# Editing an antibody Fv against a bacterial response regulator

The target was a bacterial response regulator, or possibly one domain of it: MARILVIDDENGVRSMLTRLLTHHGHSVRSEPNGKHISEVMEEFAPDLVITDIIMPETDGLETINRLREEYPQVRIIAISGGGLQVSMDHLPMARMLGAELTLSKPIDNEKLLQAVEIVTSD

Starting Fv, with heavy (HC) and light (LC) chains each numbered sequentially: VH: QVQLQQSGAELARPGASVKLSCKASGYTFTLGIISWVKQRTGQGLEWIGENYIRRGTTYHNEKFRGKATLTADKSSSTAYVQLSSLTSEDSAVYFCARVSPTGGSDYWGQGTLVTVSA VL: DVLMTQTPLSLPVSLGDQASISCRSSQSLVFLGVVNVLEWYLQKPGQSPKLLIYKASNRASGVPDRFSGSGSGTDFTLKISRVEAEDLGVYYCFQGNHNPLTFGGGTKLEIK

Modelled complex:
């Protein structure tokens, strides 16, 4: 069981991820963006953040930078939109954004659950 | 406060192997990334690869695949590079560096001189 | 491999001058359309490299504001507004976007 924060600007994605992860025994909080990330981190204290990084603005990337600076223990799974090849490990993603793993939309439930298990195990 | 302390200079014969160490302190080593960089005397910097310590995932410059093997010991907060089948081309200073959470290698070890001579 | 070309190779200056160093990459360093994965380092004689700039324009902690980075895509510039004696040494640009990660050939900043 892990405490998981989901950040995605699409209501449908947030709802789907919340239902899926809660069904598998995780505690889930969702947010539409990273505007209040410091407050959310203090209130919820997640072990894992799942966030969309491909948005029209740099909000997702700015949010990841703040998480890496202020909460270095928190693990990150990045979700990317079409065109980006999905990889369990991707050098620029891991190095530059600190994401442990990446997943592409549309999100495959089995791959998501596997990624969560991989990132939160040990 | 972050510090990377590298092992001492190595003198080796051609064909031998050496294992260089980089001991980290002042941050959570298991959540970090250690990069390795080679510099031949009077020359520029060359990226060897890096080790994502938590998962043990390594990425290499293909030029160094088979030459350099990156490992780490989480319990002692120490990263290693092993250089095999040494030749005179391997004589250089080898640096380890921490990759910052926001990018960039913000703390570097002092370097380890490796000299390969017959 | 991504080629990182720095100009000039040697840059003689007087203390107090403005200095400008160029770095050009053979491929775009823009990751995900928004982040330039380009860093600048200074190496003084007998020392390890020191990070100055990351993500093309962000100053690393403790780096004086006389250092600034700019540029995007394939063309990048490091500027020093007033050169001081401690700024002398070799400057390297570095790209973290394409495997293998590569450094530029260096620019030596020295007193003329």
């Amino acid at each position: 069981m892990a405490r998981i924060l989901v950040i995605d600007d699409e209501n449908g994605v947030r709802s789907m991820l919340t239902r899926l992860l809660t069904h598998h025994g995780h505690s889930v909080r969702s947010e539409p963006n990273g505007k209040h990330i410091s407050e959310v981190m203090e209130e919820f204290a997640p072990d894992l953040v799942i966030t969309d990084i491909i948005m029209p603005e740099t909000d997702g990337l700015e949010t990841i930078n703040r998480l890496r600076e202020e909460y270095p223990q928190v693990r990150i799974i990045a979700i990317s939109g079409g065109g980006l090849q999905v990889s369990m490990d991707h050098l620029p993603m891991a190095r530059m954004l600190g994401a442990e793993l990446t997943l592409s939309k549309p999100i495959d439930n089995e791959k998501l659950l596997q990624a969560v298990e991989i990132v939160t195990s040990d | 406060q972050v510090q990377l302390q590298q092992s001492g200079a190595e003198l080796a014969r051609p064909g031998a192997s050496v294992k260089l160490s980089c001991k980290a302190s002042g941050y959570t080593f298991t959540l970090g990334i250690i990069s390795w960089v080679k510099q031949r005397t009077g020359q520029g910097l060359e990226w060897i690869g890096e080790n994502y310590i938590r998962r043990g995932t390594t990425y290499h410059n293909e030029k160094f695949r088979g030459k350099a093997t990156l490992t780490a010991d989480k319990s002692s907060s120490t990263a290693y590079v092993q250089l095999s089948s040494l030749t005179s081309e391997d004589s250089a200073v080898y640096f380890c560096a921490r990759v910052s959470p926001t990018g960039g290698s913000d703390y570097w070890g002092q370097g380890t001189l490796v000299t390969v001579s017959a | 491999d991504v080629l990182m070309t720095q100009t000039p190779l040697s840059l003689p200056v007087s203390l107090g001058d403005q200095a400008s160093i160029s770095c050009r990459s053979s491929q775009s360093l823009v990751f995900l359309g928004v982040v330039n994965v380009l860093e600048w380092y200074l190496q003084k004689p007998g020392q390890s490299p020191k990070l100055l700039i990351y993500k093309a324009s962000n100053r690393a902690s403790g780096v004086p504001d006389r250092f600034s980075g700019s540029g995007s895509g394939t063309d990048f510039t490091l500027k020093i507004s007033r050169v001081e004696a401690e700024d002398l040494g070799v400057y390297y640009c570095f790209q973290g976007n394409h495997n293998p990660l590569t450094f530029g050939g260096g620019t030596k900043l020295e007193i003329k």

Nothing was tested at the bench; all structures and binding effects were computed predictions.

## Round 1: HC I33E, T57Y and V99D

HC Val99 rested against target Arg95, while HC Ile33 grazed target Ala94 and Arg95, and HC Thr57 grazed Asp89. The variant ranked worse than the starting design and had no reliable pose. Acids near an arginine might seem attractive, but burying them without well-aligned salt bridges may have been costly.

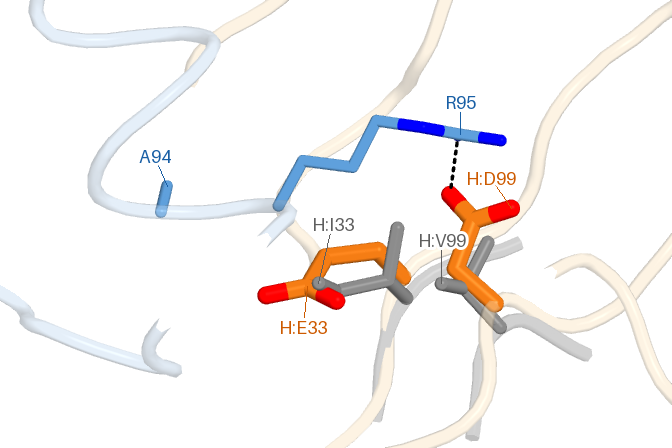
HC I33E and V99D beside target Ala94 and Arg95, with old side chains gray, new ones orange and target residues blue. The close-ups each come from a single predicted structure, whose polar contacts are dashed; some don't hold up in repeat predictions, and the text doesn't count them.

## Round 2: HC R54H and T102A

HC Arg54 formed a salt bridge with target Glu100 while lying against the like-charged Arg75; HC Thr102 touched target Glu69. Predicted binding was weaker, and the complex could not be placed confidently. Histidine, shorter and mostly neutral, may have failed to maintain the bridge, although neither edit was tested alone.

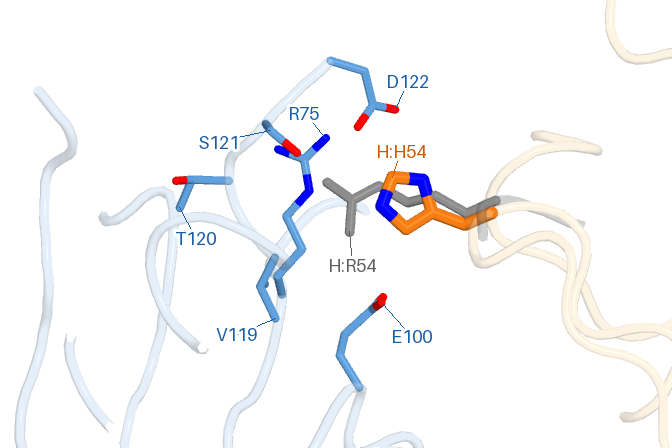
HC R54H laid onto the earlier pose, near target Arg75, Glu100 and Asp122.

## Round 3: HC L31F and Y59I

HC Leu31 contacted target Gln73, and HC Tyr59 lay against target Asp89 and Leu91. The variant scored about level with the starting design, which was retained. HC Phe31 now met target Arg75, and HC Ile59 met target Met88 and Leu91, apparently trading one set of contacts for a comparable one.

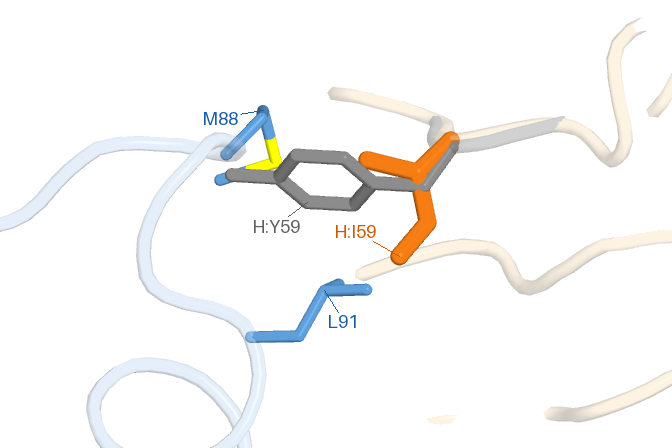
HC Y59I near target Met88 and Leu91, with the old binder laid onto the new pose.

## Round 4: HC E50R and Y52M

HC Glu50 formed a salt bridge with target Arg95. HC Tyr52 hydrogen-bonded to that arginine's backbone and lay against target Leu91, Ala94 and Arg95. The pair came out far behind in the prediction, with no dependable pose. Facing Arg95 with another positive charge while removing the tyrosine probably undid both polar links.

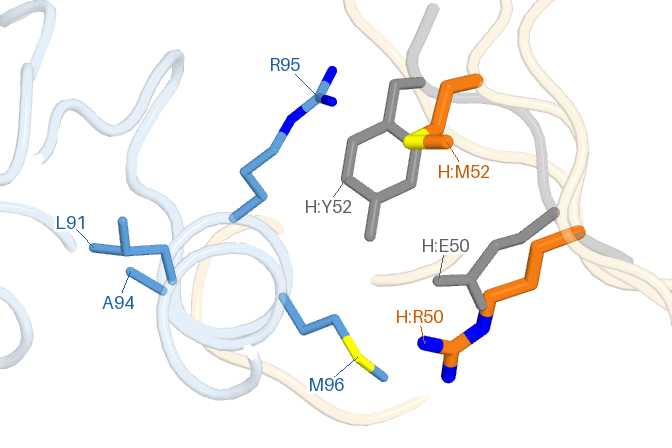
HC E50R and Y52M with target Leu91, Ala94, Arg95 and Met96.

## Round 5: HC Y52F and R55Y, LC L101Y

HC Tyr52 bonded to the backbone of target Arg95, HC Arg55 skimmed target Glu100 and Ile118, and LC Leu101 touched target Leu91. This variant scored below the starting design, and its placement was uncertain. The missing hydroxyl at HC 52 or crowding near target Leu91 could have contributed.

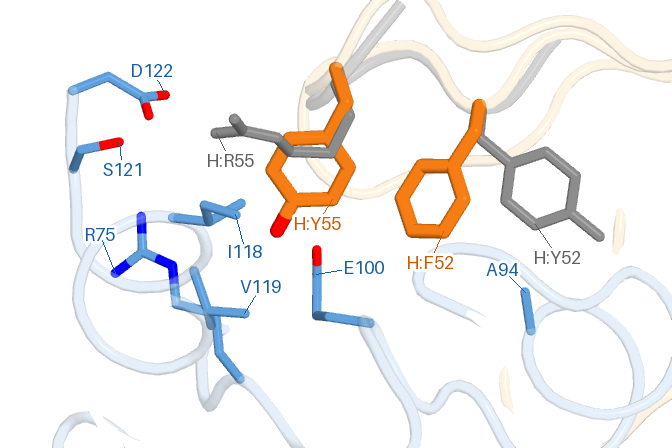
HC Y52F and R55Y laid onto the earlier pose, near target Ala94, Glu100 and Ile118.

## Round 6: HC E50D and S105H

Both positions faced target Arg95, which HC Glu50 held by a salt bridge and HC Ser105 scarcely reached. Predicted binding was stronger, and both edits were carried forward.

HC Asp50 kept the bridge, while HC His105 and the unchanged HC Ser35 gained hydrogen bonds to the same arginine. HC Arg55 also gained a salt bridge to target Glu100. An arginine can donate hydrogen bonds in several directions, and the shorter acid and longer histidine together probably surrounded Arg95 more fully.

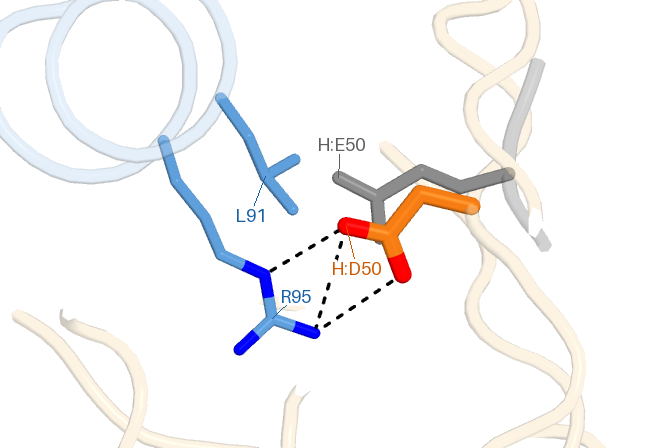
HC E50D beside target Leu91 and Arg95.

## Round 7: HC Y59I, LC F31I

HC Tyr59 touched target Leu91, and LC Phe31 covered target Pro92, Met93 and Met96. The variant ranked worse than the best design so far. HC Ile59 still reached Leu91, but LC Ile31 retained only Met96, and HC Ser35 and Tyr52 lost their hydrogen bonds to target Arg95. Because HC Y59I had appeared tolerated in round 3, loss of the broad LC ring was the likelier cause.

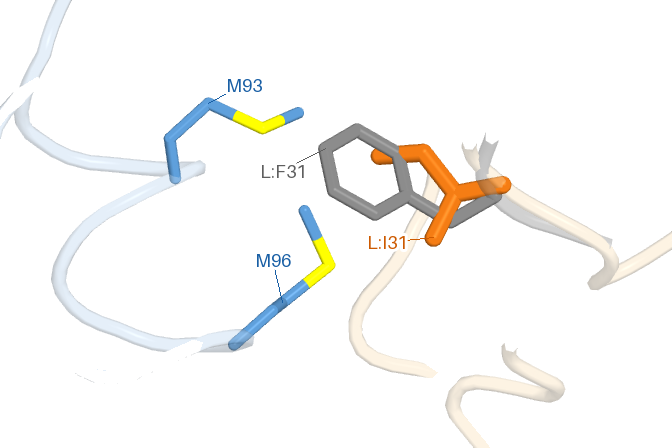
LC F31I near target Met93 and Met96, with the old binder laid onto the new pose.

## Round 8: HC Y59T, LC L32I and K55N

HC Tyr59 and LC Leu32 rested on target Leu91 and Leu61, respectively, and LC Lys55 brushed target Asn65. Predicted binding was much weaker, and no trustworthy pose emerged. Threonine and isoleucine branch close to the backbone and may have fitted these hydrophobic surfaces poorly, but the edits could not be separated.

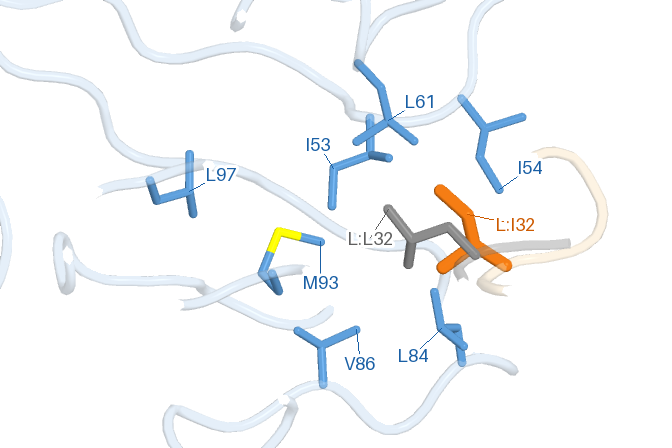
LC L32I among target Ile53, Leu61, Leu84 and Met93.

## Round 9: LC F94M and L101I

LC Phe94 lightly touched target Arg95, and LC Leu101 contacted target Leu91 and Arg95. The pair came out ahead in the prediction and became the best design so far. LC Ile101 kept only the Leu91 contact, and LC Met94 had no consistent target partner. The contacts did not explain the gain.

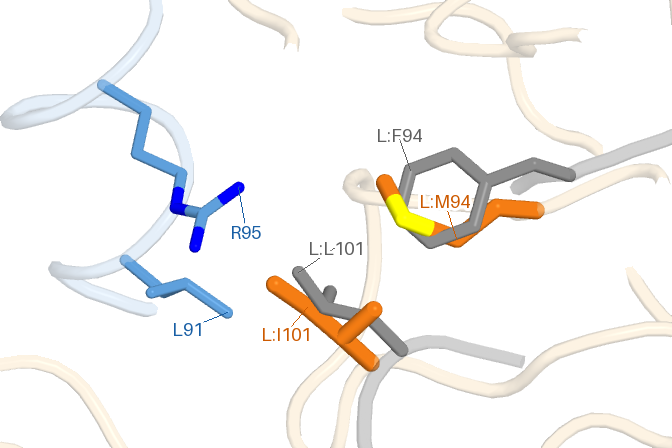
LC F94M and L101I with target Leu91 and Arg95.

## Round 10: HC R54K and R55Y

Both HC arginines formed salt bridges with target Glu100. HC Arg54 also paired with target Asp122, and HC Arg55 touched target Ile118. The variant scored below the best design so far. HC Lys54 kept hydrogen bonds to the backbone of target Val119 and Ser121, and HC Tyr55 met target Ala99 and Ile118. The salt bridges were gone, however, probably leaving repulsion from target Arg75 uncompensated.

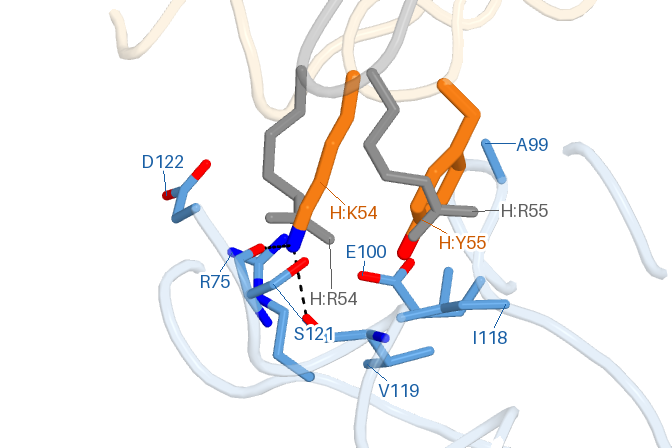
HC R54K and R55Y near target Arg75, Glu100, Ile118 and Asp122.

## Round 11: HC R54T and P101A

HC Arg54 bridged target Glu100 and Asp122 and bonded to nearby backbone, while HC Pro101 lay against target Arg68. Predicted binding weakened. In a shifted pose, HC Thr54 only grazed target Ala99, and HC Ala101 hardly reached Arg68. The smaller side chains seemed unable to replace the lost interactions.

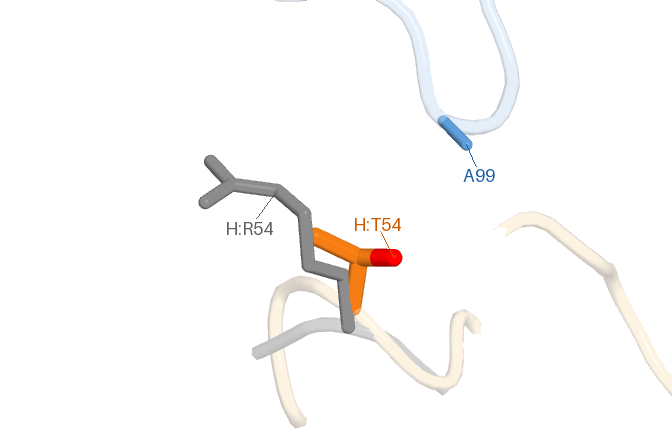
HC R54T near target Ala99, with the old binder laid onto the new pose.

## Round 12: HC D50E, LC M94E and H98T

HC Asp50 paired with target Arg95, whereas LC Met94 and His98 made no persistent target contact. This combination ranked far worse and gave no convincing pose. Glutamate at HC 50 had supported the bridge in the starting design, so a charge at the probably buried LC 94 was a plausible, unproven cause.

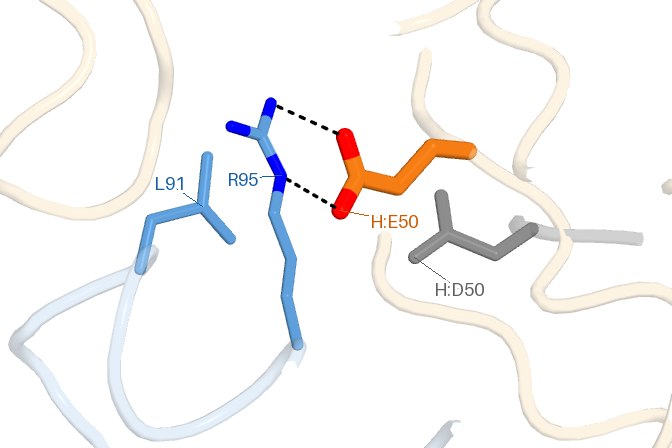
HC D50E beside target Leu91 and Arg95.

## Round 13: HC R55V and S100Y, LC V35F

HC Arg55 paired with target Glu100 and touched Ile118, HC Ser100 had no regular partner, and LC Val35 skimmed target Leu61. The variant fell behind in the prediction. HC Val55 met target Leu101 and Ile118, HC Tyr100 bonded to the backbone of target Pro72, and LC Phe35 covered target Leu61 and Met96. These additions may not have repaid the lost salt bridge.

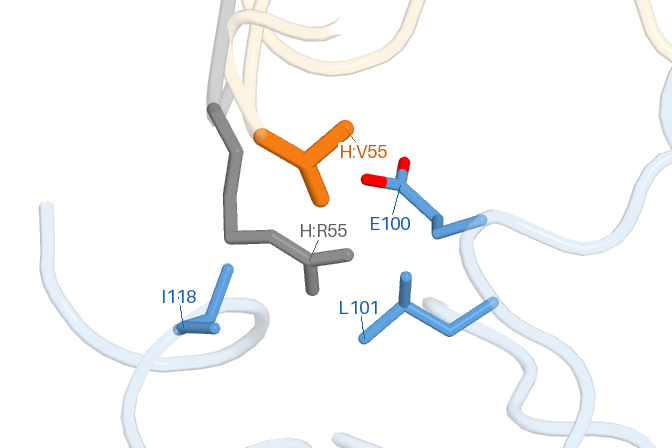
HC R55V near target Glu100, Leu101 and Ile118, with the old binder laid onto the new pose.

## Round 14: HC T102R, LC M94F and N97T

HC Thr102 and LC Asn97 made glancing contact with target Glu69 and Pro92, respectively; LC Met94, here reverted to phenylalanine, had no steady partner. The variant scored above the best design so far, and all three edits were kept.

HC Arg102 lay along target Glu69 and Pro72 and hydrogen-bonded to the Glu69 backbone. LC Phe94 and Thr97 touched the target only lightly. The pose shifted, bringing HC Leu31 and Arg54 onto target Ala99 and HC Arg55 onto target Met88, while HC Arg54 lost its bridge to Glu100. The new arginine's reach plausibly helped, although its effect was not isolated.

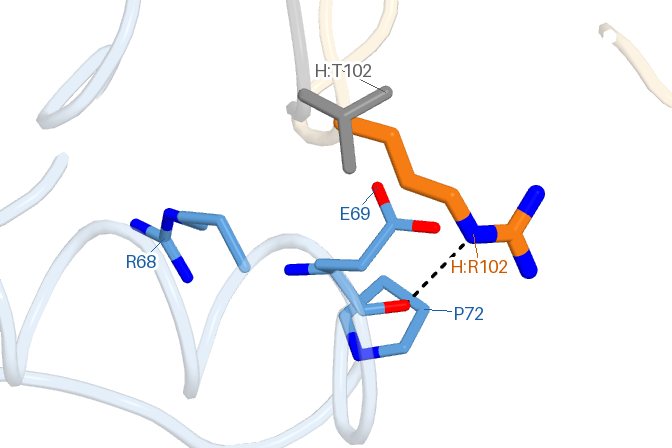
HC T102R near target Arg68, Glu69 and Pro72, with the old binder laid onto the new pose.

## Round 15: HC R102T and H105P

HC Arg102 engaged target Glu69 and Pro72, and HC His105 hydrogen-bonded to target Arg95. Predicted binding was far weaker. Both replacements made only marginal contact, and the pose moved. Both hydrogen bonds were lost, and proline may also have distorted the loop.

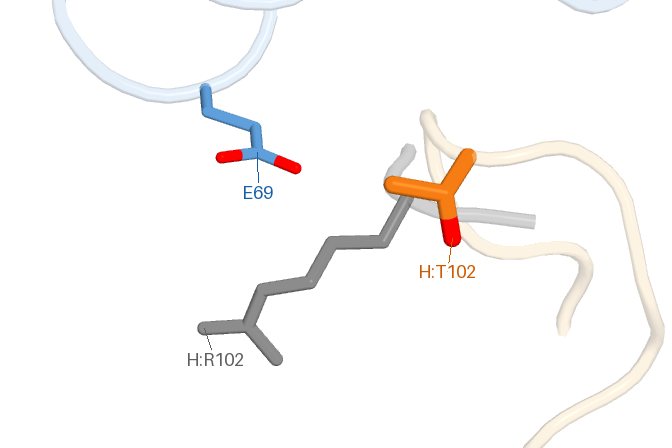
HC R102T near target Glu69, with the old binder laid onto the new pose.

## Round 16: HC R102G, LC T97N

HC Arg102 spanned target Glu69 and Pro72, and LC Thr97 brushed target Pro92. The result ranked worse than the best design so far. In an altered pose, the HC Gly102 backbone bonded to target Asn65, while LC Asn97 still only brushed Pro92. Loss of the arginine's contacts was therefore the more likely explanation.

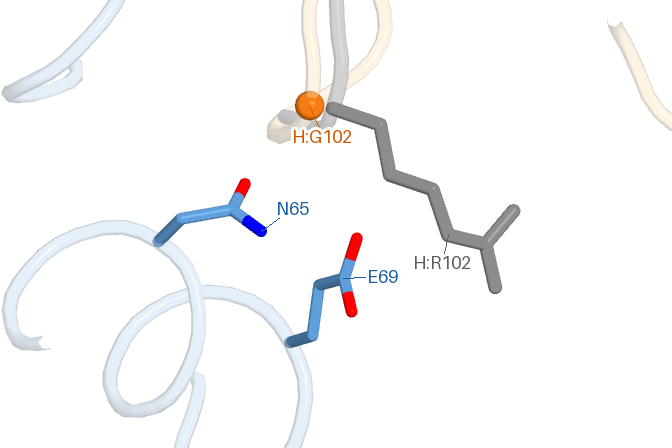
HC R102G near target Asn65 and Glu69, with the old binder laid onto the new pose.

## Round 17: HC P101W and H105Y, LC K55Y

HC Pro101 grazed target Arg68 and Pro72, while HC His105 and LC Lys55 hydrogen-bonded to target Arg95 and Asn65, respectively. The variant scored far below the best design so far. HC Trp101 reached target Arg68, Met96 and Leu97, and HC Tyr105 still bonded to Arg95, but LC Tyr55 lost the bond to Asn65. The pose shifted and contacts with target Ala99 and Met88 disappeared, suggesting that the bulky rings displaced the binder.

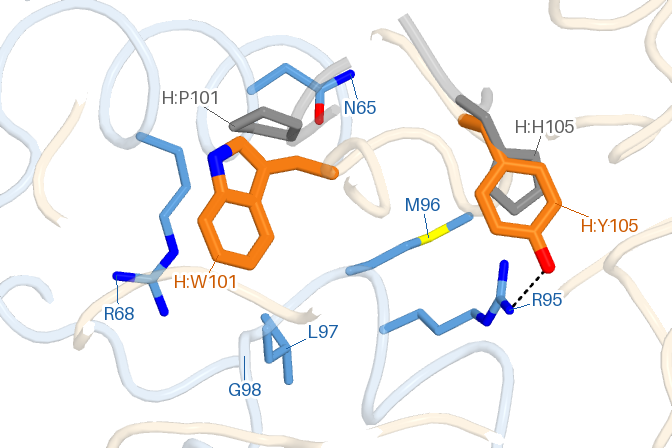
HC P101W and H105Y near target Arg68, Arg95, Met96 and Leu97, with the old binder laid onto the new pose.

## The resulting design and what the predictions favored

The best design overall came from round 14 and carried HC E50D, T102R and S105H with LC N97T and L101I. It ranked far better than the start, and its interface was predicted with moderate confidence.

Final sequence: VH: QVQLQQSGAELARPGASVKLSCKASGYTFTLGIISWVKQRTGQGLEWIGDNYIRRGTTYHNEKFRGKATLTADKSSSTAYVQLSSLTSEDSAVYFCARVSPRGGHDYWGQGTLVTVSA VL: DVLMTQTPLSLPVSLGDQASISCRSSQSLVFLGVVNVLEWYLQKPGQSPKLLIYKASNRASGVPDRFSGSGSGTDFTLKISRVEAEDLGVYYCFQGTHNPITFGGGTKLEIK

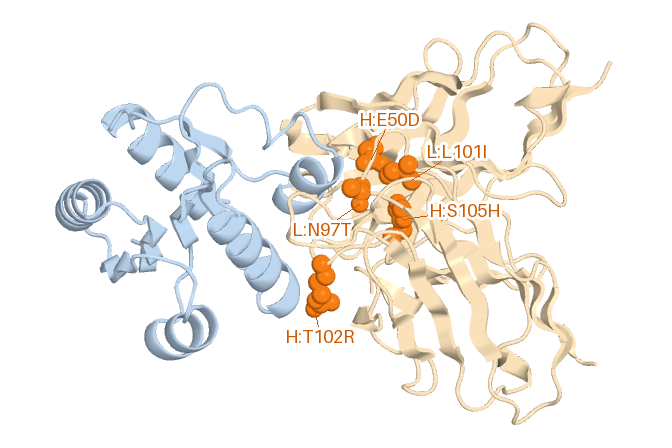
The final complex, with the target pale blue, the binder pale orange and side chains that differ from the start as orange spheres.

The predictions favored a polar pocket around target Arg95, with a short acid at HC 50, hydrogen-bonding partners at HC 35 and 105, and HC Tyr52 holding the arginine's backbone. Beside it, they favored hydrophobic cover: HC Trp47, HC Tyr59 and LC Ile101 on target Leu91; an aromatic LC 31 over target Pro92 and Met93; and aliphatic LC 32 and 34 on target Leu61. At the edges, long basic side chains were preferred, with arginines at HC 54 and 55 near target Glu100 and Asp122, arginine at HC 102 along target Glu69 and Pro72, and LC Lys55 at target Asn65.

Because edits always came in groups, these single-position preferences remained inferences. The predictions disfavored variants that faced target Arg95 with a positive charge, replaced nearby hydrophobic residues with acids, removed the edge arginines, or introduced proline at HC 105 or several bulky rings together. Added hydrophobic contact did not improve predicted binding in variants that gave up those arginines or the lysine.